# Mutating a nanobody against Csx16

The target is the CRISPR-associated protein Csx16 from Gammaproteobacteria, or possibly one domain of it: MTTLFVSRHPGALDWAAGEGLAVDAVIAHLDPQTIQPGDVVIGTLPIHLAARVCERGGRYLHLSLELPPDWRGRELSAADLRRFGARLEEYRVIPIAADPLRPD

The starting binder is a nanobody: QVQLQESGGGLVQAGGSLRLSCAASGSDFSIILMGWYRQAPGKQRELVAAITSRGNPLYANSVKGRFTISRDNAANTVYLQMNSLKPEDTAVYYCNVLVQGRGDDVEEYWGQGTQVTVSS

Residues are numbered sequentially along each chain, without an antibody scheme. All structures and binding outcomes here are computed, not measured.

The target site comprises a helix bearing Leu13, Asp14, Ala16 and Ala17, a strand from Ala25 to Ile27, and nearby loops including Arg8, Asp24, Ala28 and His29. The binder's CDR2 loop faces the helix, its framework residues Tyr37 and Leu47 lie along the strand and the preceding loop, and CDR3 reaches Arg8. Each variant is compared with the parent sequence, the best design so far.

## L98W

The binder's Leu98, in CDR3, only grazes the target's Val26. Under L98W, predicted affinity rises sharply, and the variant becomes the parent sequence. Trp98 packs against the target's Leu13, Val26, Ile27 and Ala28, so the large ring probably covers hydrophobic surface that leucine cannot reach. Elsewhere, the binder's Asp105 gains a hydrogen bond to His29, while its Ile32 leaves Pro10.

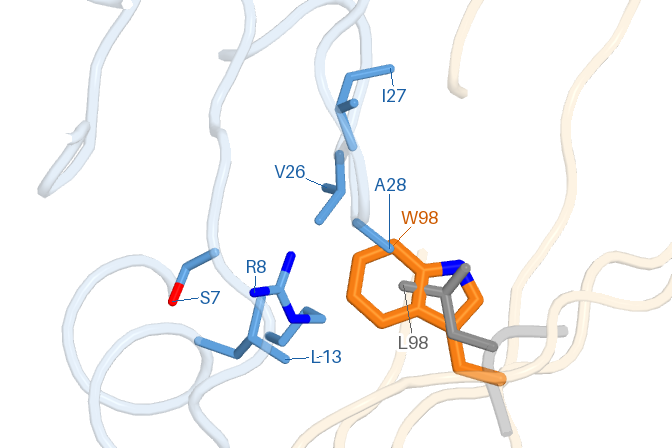
L98W, with the old side chain in gray, the new one in orange, and target residues including Leu13, Val26 and Ile27 in blue. In every panel, a dashed line is a polar contact in that particular model; some don't hold up in repeat predictions, and the text doesn't count them.

## D105S

The binder's Asp105, in CDR3, hydrogen-bonds to the target's His29. The D105S variant is predicted to be comparable to the parent sequence, which stays. Serine makes no steady contact, suggesting that the bond contributes little.

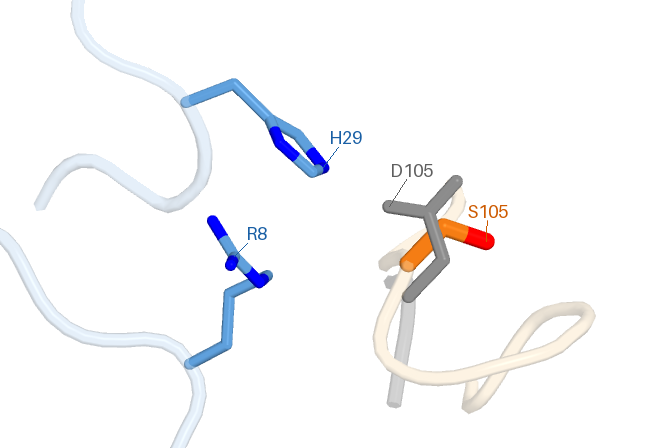
D105S beside the target's Arg8 and His29.

## W98L and V106L

In CDR3, Trp98 covers the hydrophobic patch around the target's Val26, and Val106 touches Arg8 and Ala28. Modeled together, W98L and V106L appear to impair binding severely and are dropped. No reliable pose emerges. Losing the ring is a likely cause, although Leu106 may contribute.

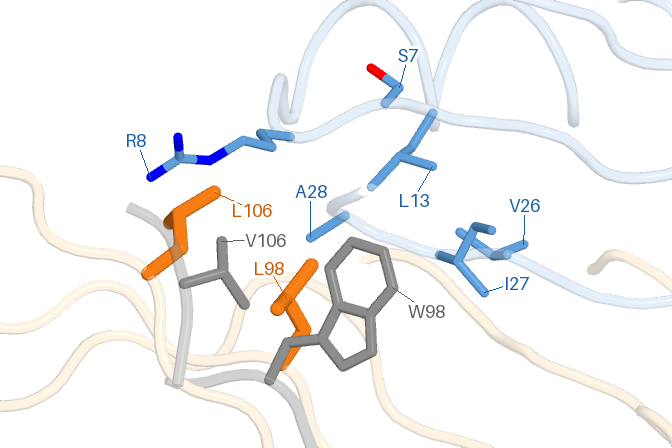
W98L and V106L with the target's Arg8, Leu13, Val26 and Ala28.

## T52G and L58Q

In CDR2, Thr52 packs against the target's Leu13 and Asp14 and hydrogen-bonds to the latter, while Leu58 rests on Ala16 and Ala17. With T52G and L58Q, the modeled complex seems far more loosely bound, and the pair is discarded. The binder's placement becomes uncertain. Removing one side chain and making the other polar could each weaken the hold on the helix.

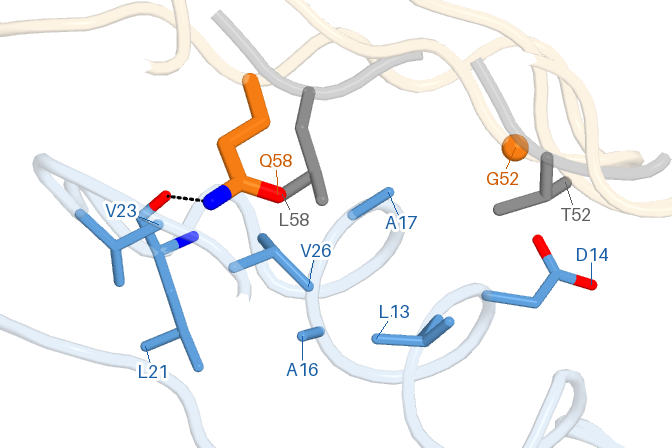
T52G and L58Q near the target's Leu13, Asp14, Ala16 and Ala17.

## R54H and L58F

The binder's Arg54, also in CDR2, lies against the target's Asp14, and Leu58 against Ala16 and Ala17. Under R54H and L58F, predicted affinity goes up, and both enter the parent sequence. His54 adds a hydrogen bond to Asp14, while Phe58 extends its packing to Leu13 and Val26, bridging helix and strand. The binder's Glu46 also no longer sits near the like-charged Asp24. Any of these changes could help.

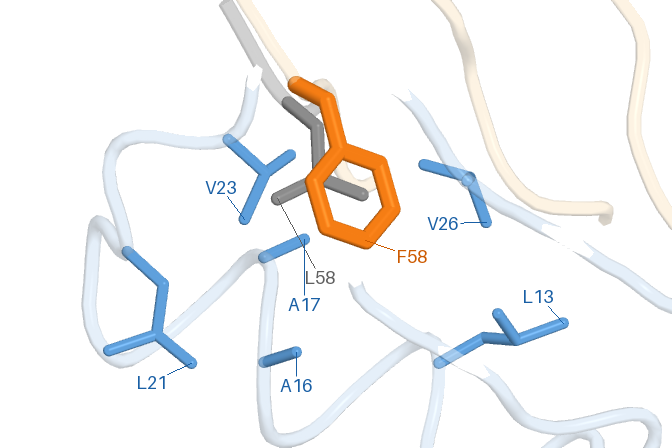
L58F among the target's Leu13, Ala16, Ala17 and Val26.

## D105S in the new parent sequence

The binder's Asp105 still bonds to the target's His29. With D105S, the predicted binding again matches that of the parent sequence, which is kept. Ser105 merely brushes Arg8, further evidence that the bond is dispensable.

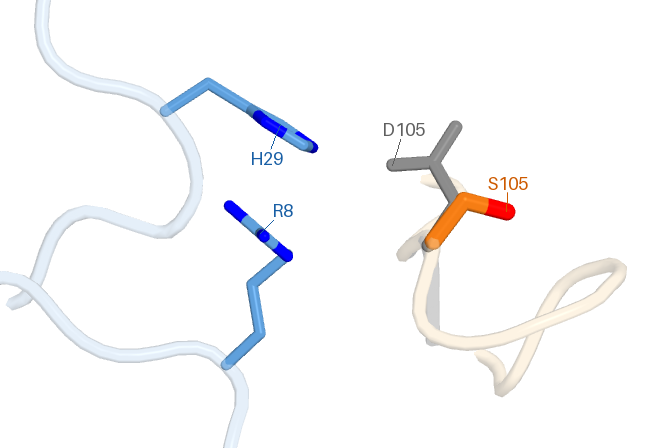
D105S with the target's Arg8 and His29.

## N56D and D105E

Asn56, in CDR2, hydrogen-bonds to the target's Asp14, as Asp105 does to His29. In the model, N56D with D105E appears to impair binding, so neither is kept. Asp56 puts a negative charge beside Asp14, and Glu105 scarcely reaches His29. Since serine is tolerated at 105, repulsion from Asp14 is the likelier cause.

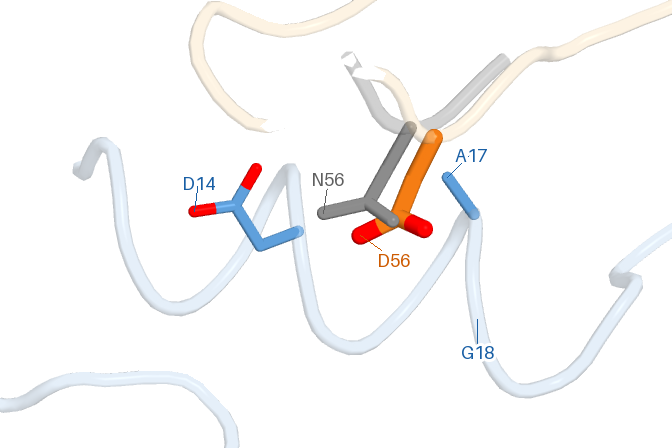
N56D near the target's Asp14 and Ala17.

## F58N

The binder's Phe58 covers the target's Leu13, Ala16, Ala17 and Val26. With F58N, the predicted complex seems much more loosely bound, and phenylalanine stays. Asn58 retains the Ala17 contact and hydrogen-bonds to the backbone of Leu21, apparently a poor exchange for the lost hydrophobic packing.

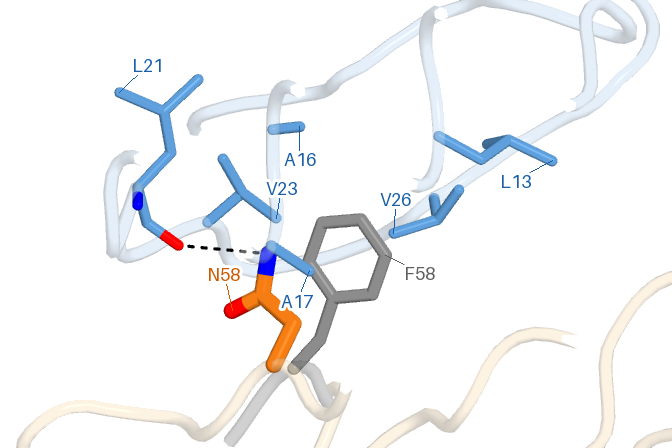
F58N with the target's Ala17, Leu21 and Val26.

## N56L and F58M

The binder's Asn56 bonds to the target's Asp14, and Phe58 spans helix and strand. Under N56L and F58M, computed affinity holds steady, leaving the parent sequence unchanged. Leu56 packs against Asp14 without a hydrogen bond, and Met58 reaches Ala17 and Val26. A flexible nonpolar chain can apparently replace the ring, at least alongside Leu56.

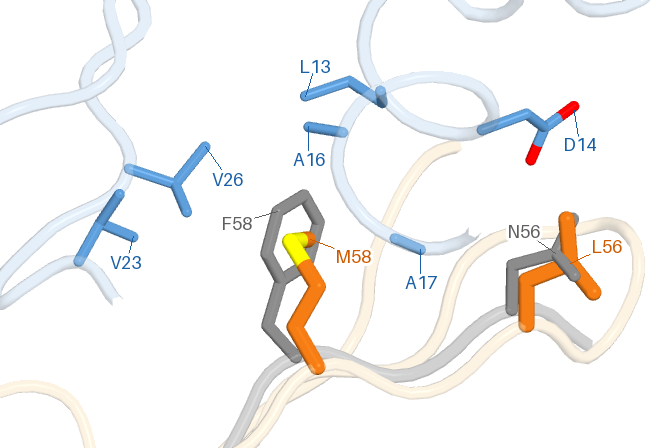
N56L and F58M near the target's Asp14, Ala17 and Val26.

## L33F

The binder's Leu33, in CDR1, touches the target's Val26. The L33F variant is predicted to bind comparably to the parent sequence and is not adopted. Phe33 also reaches Leu13, perhaps to little effect because Trp98 already packs there.

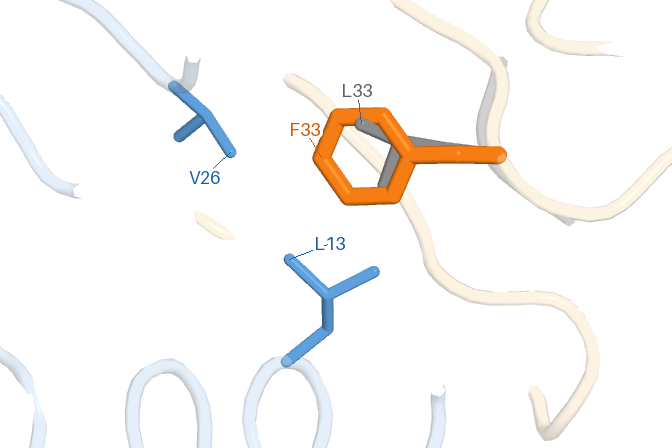
L33F beside the target's Leu13 and Val26.

## L33K and D105S

The binder's Leu33 rests on the target's Val26, and Asp105 bonds to His29. When L33K and D105S are modeled together, binding appears greatly impaired, and the pair is dropped. The variant has no dependable pose. Because D105S alone is neutral in this parent sequence, lysine is the probable cause, bringing a charge to a hydrophobic surface.

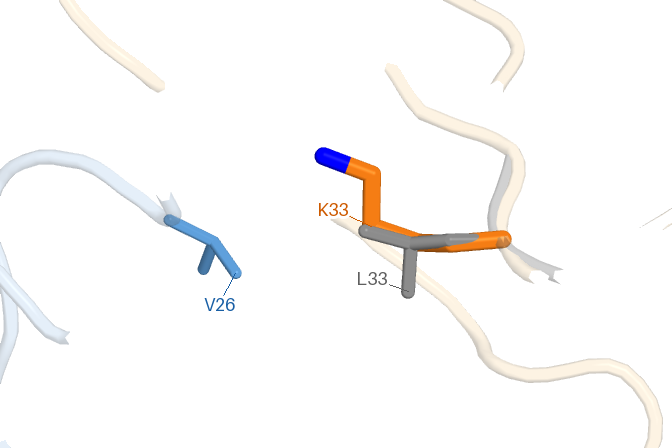
L33K near the target's Val26, with the variant laid onto the earlier design's pose.

## F58E

The binder's Phe58 occupies the nonpolar surface between the target's helix and Val26. With F58E, the computed complex seems far more loosely bound, so the mutation is rejected. No convincing pose is found, plausibly because burying a carboxylate here strips away its water without offering a partner.

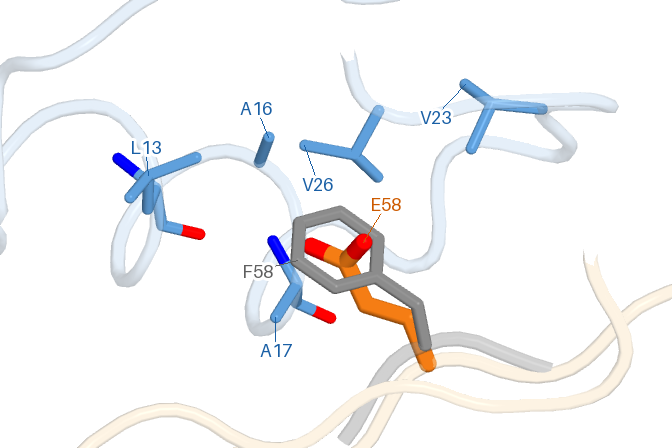
F58E near the target's Leu13, Ala17 and Val26, with the variant laid onto the earlier design's pose.

## V106E

The binder's Val106 packs against the target's Arg8 and Ala28. Under V106E, predicted affinity goes down, and valine remains. Glu106 forms a salt bridge with Arg8 but leaves Ala28, and the binder loses the hydrogen bonds from Asp104's backbone to Arg8 and from Asp105 to His29. The ion pair may not repay the disturbance to CDR3.

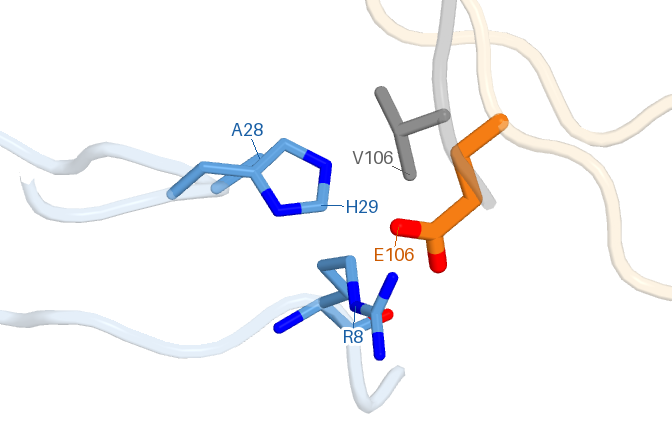
V106E with the target's Arg8, Ala28 and His29.

## S53E and P57M

In CDR2, Ser53 has no steady target contact, and Pro57 grazes the target's Ala17. The variant with S53E and P57M is predicted to bind more strongly than the parent sequence and replaces it. Glu53 only brushes Pro10, and Met57 only brushes Ala17, while Phe58 loses Leu13 and Val106 loses Ala28. These contacts do not explain the gain.

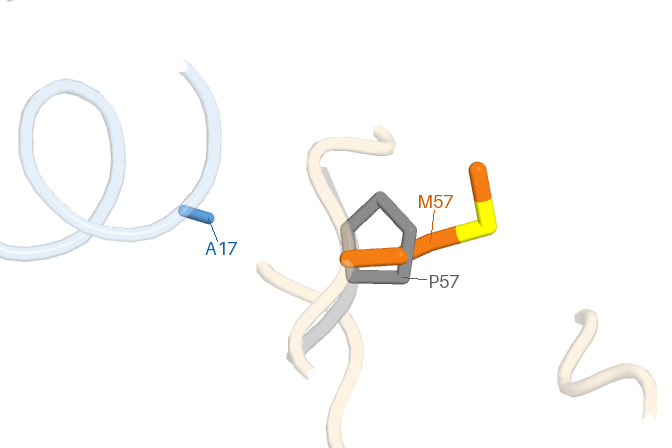
P57M beside the target's Ala17.

## V106I

The binder's Val106 now packs only against the target's Arg8. In the model, V106I appears to leave binding unaffected, and it is not carried forward. Ile106 regains Ala28, a contact that seems to add little.

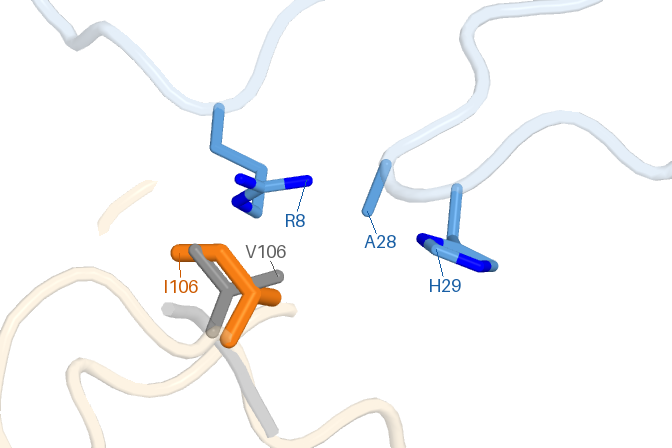
V106I near the target's Arg8 and Ala28.

## T52D and F58I

The binder's Thr52 contacts the target's Leu13 and bonds to Asp14, while Phe58 now covers Ala16, Ala17, Val23 and Val26. With T52D and F58I, the predicted complex seems much more loosely bound, and both are discarded. The pose becomes unreliable. Asp52 may repel Asp14, and branched isoleucine may fit poorly at 58, but their effects cannot be separated.

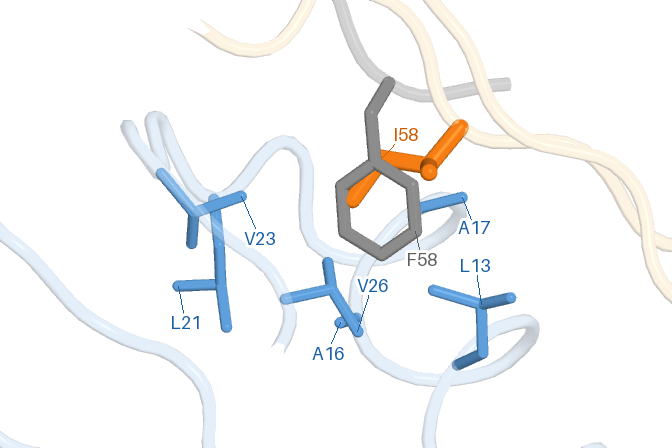
F58I among the target's Ala16, Ala17, Val23 and Val26.

## W98F

The binder's Trp98 packs against the target's Leu13, Val26, Ile27 and Ala28. Under W98F, predicted affinity is essentially unchanged, and tryptophan stays. Phe98 reaches the same residues, suggesting that either aromatic ring suffices. The binder's Ile32 picks up Pro10 and Leu13, and Val106's backbone replaces Asp105 in bonding to His29.

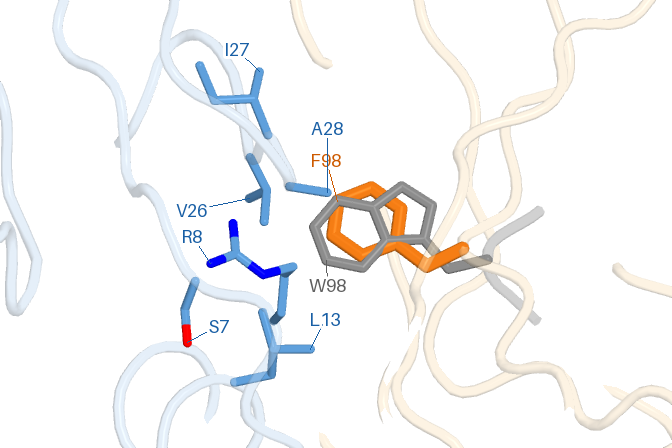
W98F with the target's Leu13, Val26, Ile27 and Ala28.

## D104E

The binder's Asp104, in CDR3, now makes only glancing contact with the target's Arg8. The D104E variant is predicted to rival the parent sequence without displacing it. Glu104 has no steady contact, and Asp105 loses its bond to His29, so this part of the loop seems to matter little.

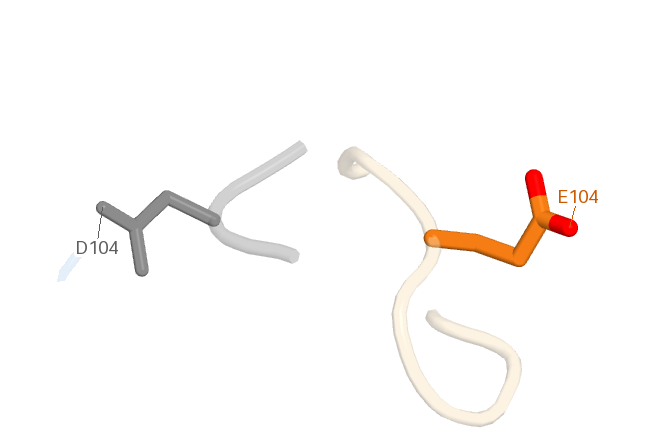
D104E, with the old binder laid onto the new pose and no target residue close enough to draw.

## T52I and D105Y

The binder's Thr52 hydrogen-bonds to the target's Asp14, and Asp105 to His29. Modeled together, T52I and D105Y appear to weaken binding and are not kept. Ile52 still packs against Leu13 and Asp14 but cannot make the hydrogen bond, while Tyr105 rests on His29. Val106 gains Ala28 and a backbone bond to His29, but Leu33 loses Val26 and Leu47 loses its packing on Asp24. The missing threonine hydroxyl is a plausible cause, though tyrosine may share responsibility.

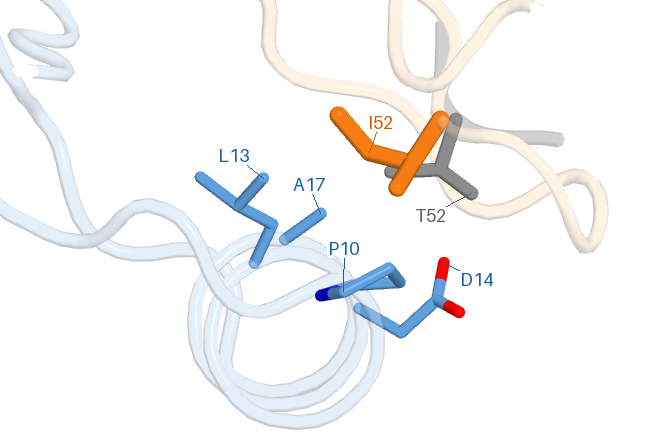
T52I near the target's Leu13 and Asp14.

## The final design

The best design carries S53E, R54H, P57M, L58F and L98W. It has a confidently modeled interface and is predicted to bind far better than the starting nanobody.

Its sequence is: QVQLQESGGGLVQAGGSLRLSCAASGSDFSIILMGWYRQAPGKQRELVAAITEHGNMFYANSVKGRFTISRDNAANTVYLQMNSLKPEDTAVYYCNVWVQGRGDDVEEYWGQGTQVTVSS

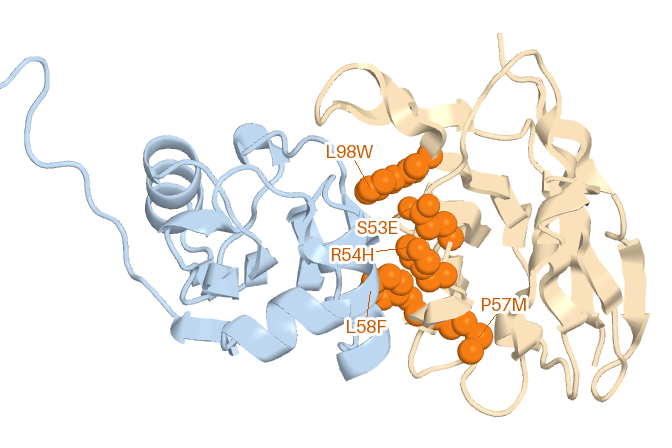
The final complex, with the target in pale blue, the binder in pale orange, and side chains that differ from the start as orange spheres.

## What Csx16 asks of a binder

The predictions favor covering the hydrophobic surface around the target's Leu13, Ala17 and Val26. Binder position 98 does best with tryptophan or phenylalanine, position 58 with phenylalanine or, alongside Leu56, methionine, and position 33 with leucine or phenylalanine.

Around the target's Asp14, they favor uncharged hydrogen-bonding residues: Thr52, His54 and Asn56, although the bond at 56 seems replaceable. Tyr37 and Leu47, never mutated, bond to the target's backbone at Val26 and Asp24. Glu53 and Met57 are favored as a pair for unclear reasons. Positions 104 and 105 tolerate some change, and 106 suits valine or isoleucine.

The predictions disfavor polar or charged residues at 58, lysine at 33, glutamate at 106 and, judging from paired mutations, acidic residues beside Asp14. On this target, a new hydrogen bond or salt bridge is not expected to make up for lost hydrophobic packing.